The surface this binder covers lies on a BrnT family toxin from Thalassospira: a patch of β-strands rich in nonpolar side chains, bordered by acidic loops and the end of a helix. The binder is a helical minibinder of 78 residues. All structures and outcomes here come from a prediction model, and real binding may differ.

Target sequence: MYEWDDSKNKLNAEKHGVAFEQMERFDWDTAFIIPDDRHTELRWFAIGFIGHRVYAVAFAERGDKVRIISLRKANKREQKRYSDVQT

Starting binder: MRRRRIKRFFRRLRRLYRRGRLSIEEVVEELRRNFPEEEAEEAIREFRRIRRRYGKSSSDFSIYLSLTAALNTVLYLQ

A model of the two together, with the target as the first chain:
């Protein structure tokens, strides 16, 4: 289901302390999802749980696969947005 | 009132998705069934707008992304 560039995964892990493999645990059922039209490439932005923490993921659809662009812990503003939607 | 209706709808949407029963036709029908006409048509317009730009796949997951994003945009972000 997921794909990514291995070098970008390594950079993401260096920058954010999170490897793209963690997406296997991402909870799509409760995720907050919006389109990201700010780029020429069509992307999605989602906020959701991996384990007990909330993460932010940028991704694109590539055929039947999800191409992971970035993954990091959600910041405080994003955590609040997610909490507001869930309550 | 609107938020309560949205939460009920998301629970139903997640159920349909888990069961592999999410189609464009079912999404439109469920929106009309669960929301007043004006709200349903607003959500349907946004869902169709997103599908026109993003919807190259008919997979349940692709439809789930588009619908969830439409609802988040229409019902939560404004």
């Amino acid at each position: 289901m997921y794909e990514w560039d291995d070098s970008k995964n390594k950079l993401n892990a260096e920058k954010h302390g999170v490897a793209f493999e963690q997406m296997e645990r991402f909870d799509w059922d409760t995720a907050f999802i919006i389109p990201d039209d700010r780029h020429t490439e069509l992307r999605w932005f989602a906020i959701g749980f991996i384990g007990h923490r909330v993460y932010a993921v940028a991704f694109a659809e590539r055929g039947d696969k999800v191409r992971i662009i970035s993954l990091r812990k959600a910041n405080k503003r994003e955590q609040k947005r997610y909490s507001d939607v869930q309550t | 009132m609107r938020r309560r209706r949205i939460k009920r709808f998301f629970r139903r949407l997640r159920r349909l998705y888990r069961r592999g029963r999410l189609s464009i036709e079912e999404v439109v029908e469920e929106l009309r069934r669960n929301f007043p006409e004006e709200e349903a048509e607003e959500a349907i317009r946004e869902f169709r707008r997103i599908r026109r730009r993003y919807g190259k796949s008919s997979s349940d997951f692709s439809i789930y992304l588009s619908l969830t994003a439409a609802l988040n945009t229409v019902l939560y972000l404004q």

Each candidate carries one or two substitutions in the binder and is compared with the current lead, initially the starting design.

## Candidate 1

Problem: Binder Leu71, in helix 4, makes no lasting contact with the target. What does L71V do?

Solution: It is predicted to bind much worse and is dropped. Val71 makes no lasting contact either, though binder Tyr54 loses its links to target Pro35 and Asp36. Valine is smaller and less suited to helices, so the cost may lie in the binder's own fold.

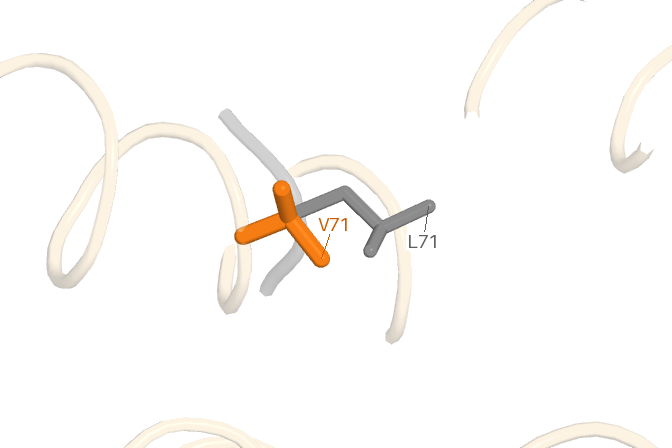
L71V, with the old side chain in gray and the new in orange; target residues, blue in these close-ups, are too distant to appear. In every panel, a dashed line is a polar contact in that particular model; only those that persist from model to model count as bonds in the text.

## Candidate 2

Problem: Binder Tyr76, in helix 4, rests against target Val85. How does Y76F fare?

Solution: Predicted binding is about the same, and the lead stands. Phenylalanine keeps the Val85 contact, which suggests that the ring matters more than the hydroxyl.

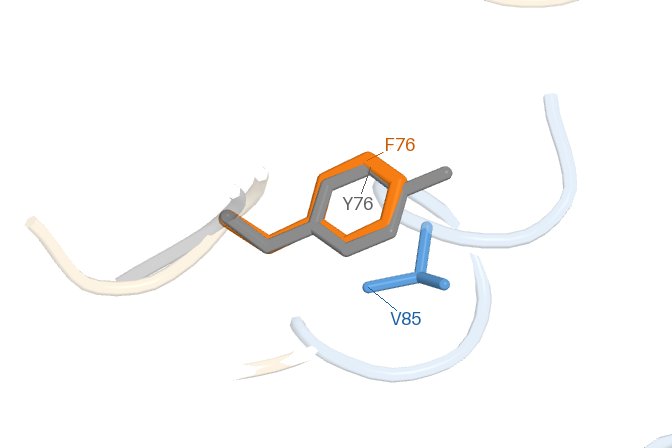
Y76F beside target Val85.

## Candidate 3

Problem: What happens when Y17E in helix 1 is combined with Y54F in helix 3?

Solution: The pair is expected to hurt and is not kept. Binder position 17 has no stable target contact with either residue. Phe54 still touches target Pro35, Leu42 and Trp44, but lacks the hydrogen bonds Tyr54 makes to the backbone of target Asp36 and Arg43. Either substitution could be responsible.

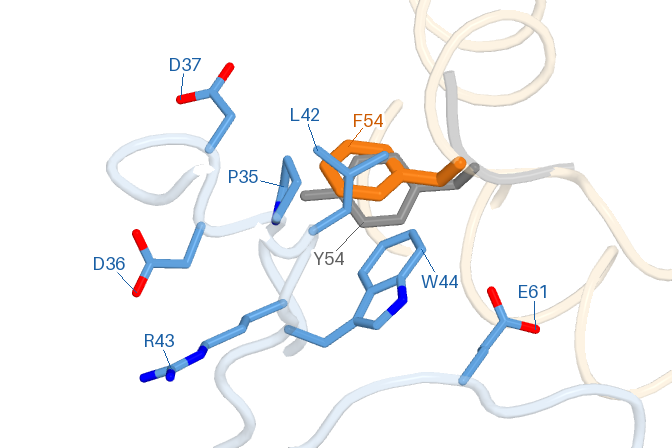
Y54F among target residues including Pro35, Asp36, Leu42, Arg43 and Trp44.

## Candidate 4

Problem: Binder Phe61, in helix 4, sits against target Met1, Trp28 and Val66. What is the effect of F61W?

Solution: This is a predicted loss, so Phe61 stays. Tryptophan touches the same three residues, and the contacts alone give no explanation. Its larger ring may fit the site less comfortably.

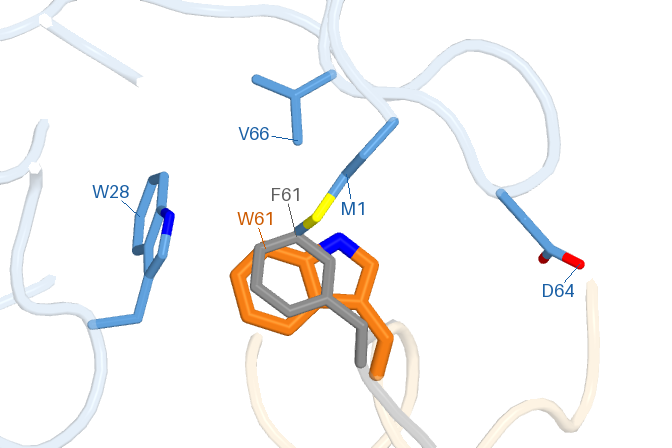
F61W with target Met1, Trp28, Asp64 and Val66.

## Candidate 5

Problem: Binder Ser66, in helix 4, only grazes target Trp44. How does S66T compare?

Solution: It is predicted to bind worse and is set aside. Threonine comes no more firmly against Trp44, while binder Arg53 loses target Leu42, and binder Tyr54 loses target Pro35 and Asp36. The added methyl group may nudge helix 3 out of position.

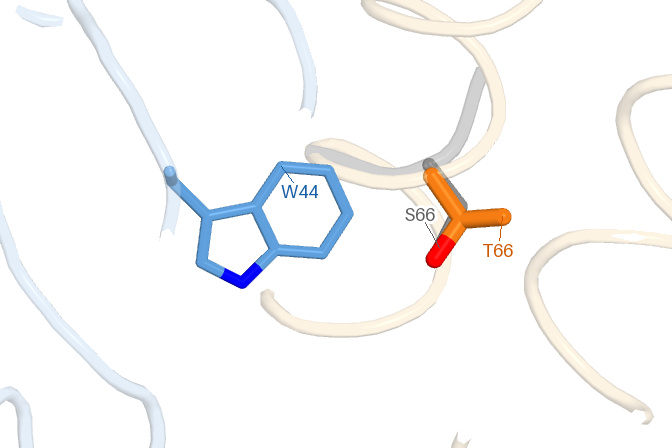
S66T near target Trp44.

## Candidate 6

Problem: Binder Arg14, in helix 1, lies against target Asp29. What follows from R14E?

Solution: The charge reversal is expected to hurt, and Arg14 remains. Glutamate still touches Asp29 but brings two negative charges together, making repulsion the likely cause.

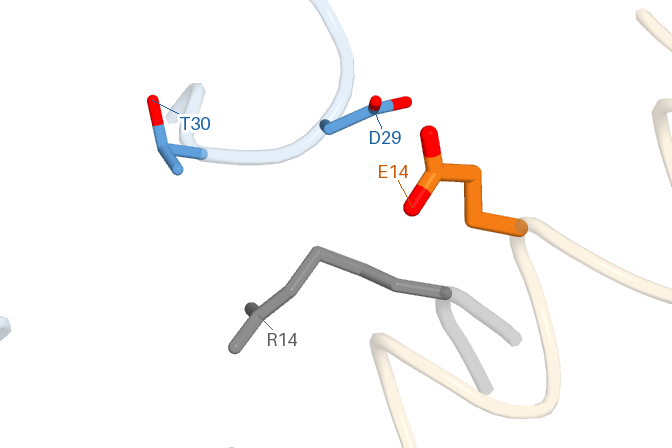
R14E beside target Asp29 and Thr30.

## Candidate 7

Problem: Binder Arg49, in helix 3, has no persistent target contact. Does R49E change anything?

Solution: It brings a predicted loss and is discarded. Glu49 makes no persistent contact either, but binder Tyr54 loses both hydrogen bonds to the target backbone, and binder Arg53 leaves target Leu42. Charge acts at a distance, so a glutamate near target Asp37 may unsettle this edge.

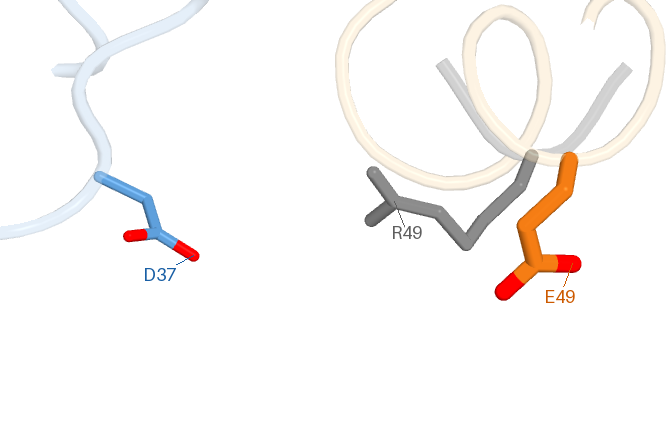
R49E near target Asp37.

## Candidate 8

Problem: Binder Leu65, in helix 4, meets target Ile33, Trp44, Phe59 and Glu61. How does L65M perform?

Solution: Methionine is predicted to bind worse, so leucine stays. Met65 keeps Phe59 and Glu61 but gives up Ile33 and Trp44, and binder Tyr54 again loses its hydrogen bonds. An unbranched side chain apparently fills this site less well.

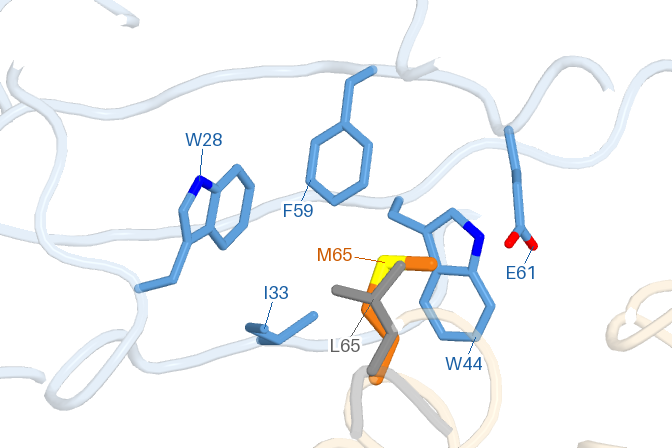
L65M with target Trp28, Ile33, Trp44, Phe59 and Glu61.

## Candidate 9

Problem: F61Y and L65W enlarge two side chains a turn apart in helix 4. What is the result?

Solution: The predicted loss is large, and neither is kept. The model no longer places the binder reliably, so no new contacts can be described. Crowding of the nonpolar patch is plausible, but the blame cannot be divided between the two.

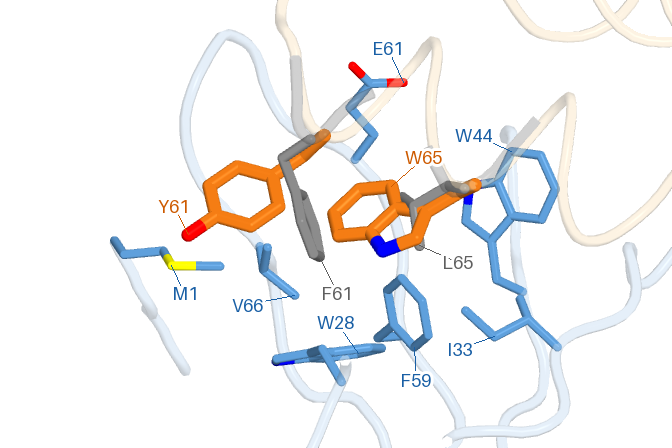
F61Y and L65W with target residues including Met1, Trp28, Ile33, Trp44 and Phe59.

## Candidate 10

Problem: Binder Ile50, in helix 3, just brushes target Pro35 and Trp44. What does I50L do?

Solution: It is predicted to bind better and becomes the current lead. Leucine makes full contact with Pro35, perhaps because it branches farther from the backbone. Binder Lys7 and Arg14 also gain hydrogen bonds to the backbone of target Gln86 and Asp29, respectively.

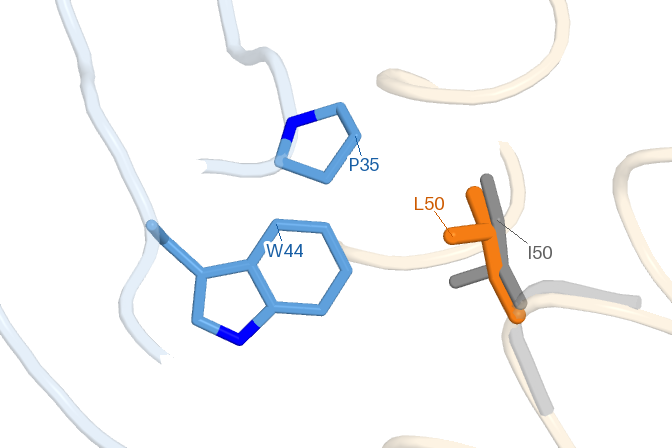
I50L beside target Pro35 and Trp44.

## Candidate 11

Problem: Binder Thr68, in helix 4, touches target Ile33. How does T68V fare?

Solution: It is expected to help, and joins I50L in the lead. Valine keeps the Ile33 contact, while binder Arg53 picks up one with target Asp37. The shape is nearly unchanged, but a methyl replaces a hydroxyl, which probably suits a nonpolar partner.

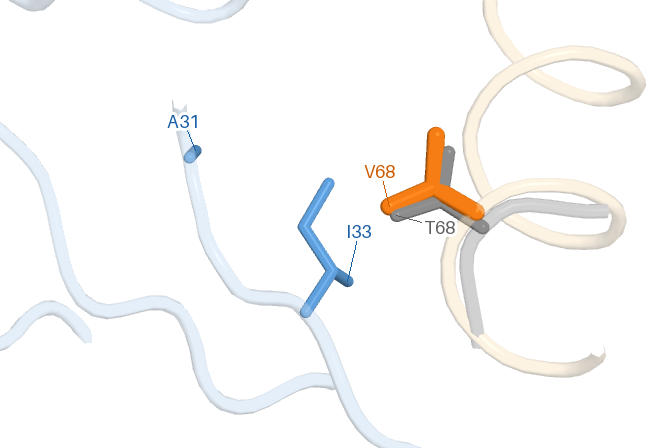
T68V with target Ala31 and Ile33.

## Candidate 12

Problem: Binder Tyr17, in helix 1, has no regular target partner. What is the effect of Y17F?

Solution: No real change in binding is predicted, and Tyr17 stays. Phenylalanine finds no partner either, so the hydroxyl seems unimportant. Binder Arg53 loses its contact with target Asp37 at no apparent cost.

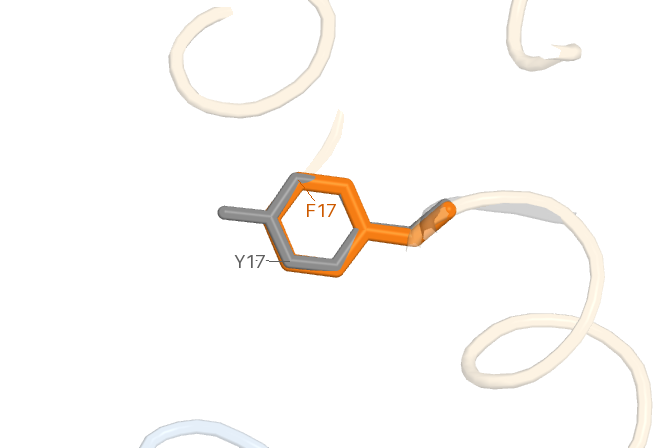
Y17F, with no target residue near enough to be drawn.

## Candidate 13

Problem: F61M puts a flexible chain in place of the binder's ring in helix 4. What happens?

Solution: The candidate is predicted to bind far worse and is dropped. Met61 keeps target Val66 but trades Met1 and Trp28 for the target's Asp64 and Lys65. A new salt bridge from binder Arg14 to target Asp29 does not make up the difference. Taken with F61W, this suggests a site suited to a ring of phenylalanine's size.

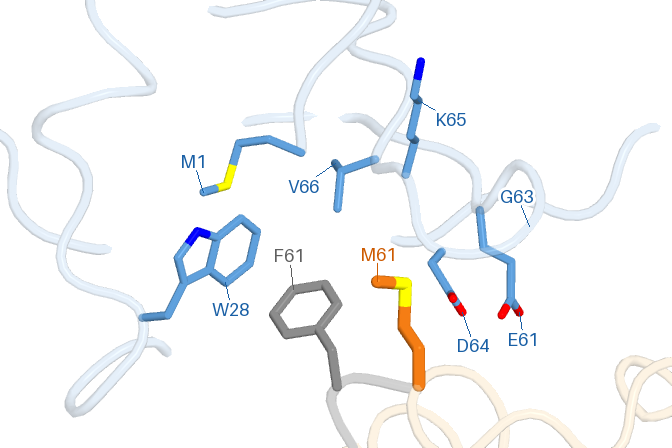
F61M with target residues including Met1, Trp28, Asp64, Lys65 and Val66.

## Candidate 14

Problem: How does Y54Q in helix 3 fare together with Y76F in helix 4?

Solution: The pair gives a predicted gain, and both enter the lead. Gln54 gives up tyrosine's contacts with target Pro35, Asp36, Leu42 and Arg43, keeps Trp44, and hydrogen-bonds to target Glu61. Nearby, binder Arg49 forms a salt bridge with target Asp37, binder Leu50 reaches target Trp44, and binder Arg53 bonds to the backbone of target Thr40.

Phe76 retains target Val85. Since Y76F alone was neutral in the starting design, Y54Q is the likelier cause, though it is never tested alone.

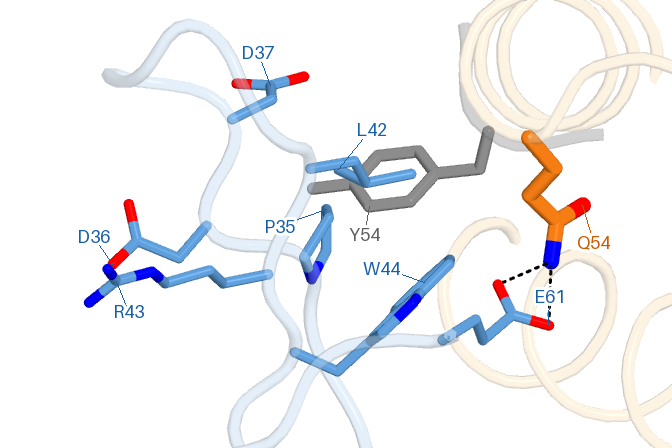
Y54Q among target residues including Pro35, Asp37, Leu42, Trp44 and Glu61.

## Candidate 15

Problem: The lead now has Phe76 against target Val85. What does F76Q do?

Solution: It is expected to hurt badly, so Phe76 remains. Glutamine loses Val85 and only skims target Phe32, while binder Leu77 parts from target Ile34. Tyrosine and phenylalanine both serve here, which points to a need for a nonpolar ring.

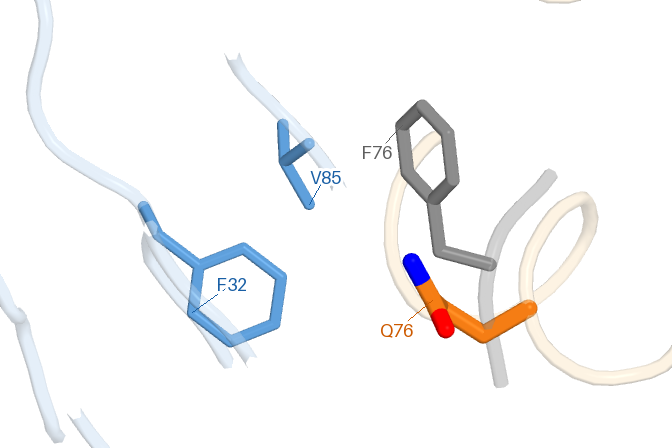
F76Q with target Phe32 and Val85.

## Candidate 16

Problem: Binder Leu65 lies next to target Glu61. How does L65R compare?

Solution: A large loss is predicted, and the lead is unchanged. Arginine keeps all four of leucine's partners and adds a salt bridge to Glu61, while binder Gln54 loses some contact with that glutamate. Holding a charge among target Ile33, Trp44 and Phe59 probably costs more than the bridge returns.

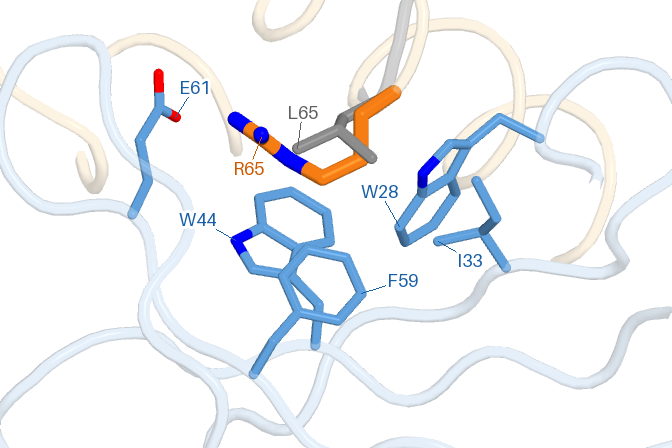
L65R with target Trp28, Ile33, Trp44, Phe59 and Glu61.

## Candidate 17

Problem: What does L65Y, an aromatic ring at the same binder position, achieve?

Solution: It is predicted to bind worse and is not adopted. Tyrosine touches target Ile33, Trp44 and Phe59 but loses Glu61, while binder Ser57 gains hydrogen bonds to target Glu61 and Gly63. The ring may be too bulky for a site that compact leucine fills.

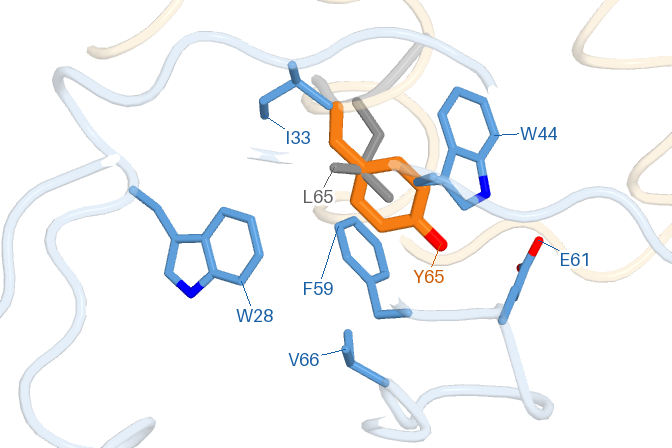
L65Y with target residues including Ile33, Trp44, Phe59 and Glu61.

## The final design

Candidate 14 is the best overall, carrying I50L, Y54Q, T68V and Y76F. It is predicted to bind much better than the starting design, and its interface is modelled with confidence.

Final binder: MRRRRIKRFFRRLRRLYRRGRLSIEEVVEELRRNFPEEEAEEAIREFRRLRRRQGKSSSDFSIYLSLVAALNTVLFLQ

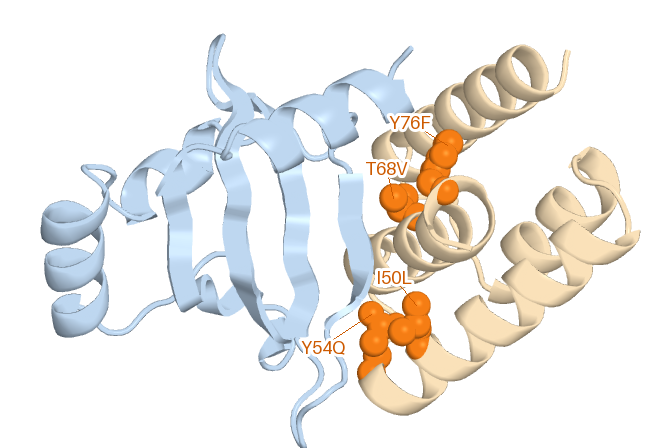
The final complex, with the target in pale blue, the binder in pale orange and the substituted side chains as orange spheres.

## What this target wants

The predictions favor a closely fitted nonpolar face on binder helix 4: phenylalanine at 61 against target Met1, Trp28 and Val66; leucine at 65 against target Ile33, Trp44 and Phe59; valine at 68 against target Ile33; and an aromatic ring at 76 against target Val85. Binder Tyr64 and Asn72 add hydrogen bonds to the target backbone, though neither is varied.

On helix 3, they favor leucine at 50 against target Pro35 and Trp44, and probably glutamine at 54 bonding to target Glu61. Around the rim, positive charge suits the acidic loops, with binder Arg14 and Arg18 facing target Asp29, and binder Arg49 and Arg53 facing target Asp37.

They disfavor glutamate at binder positions 14 and 49, larger or more flexible replacements at 61 and 65, arginine at 65 and glutamine at 76. Even S66T and L71V, small changes with little or no target contact, are predicted losses, so those positions are best left as they are.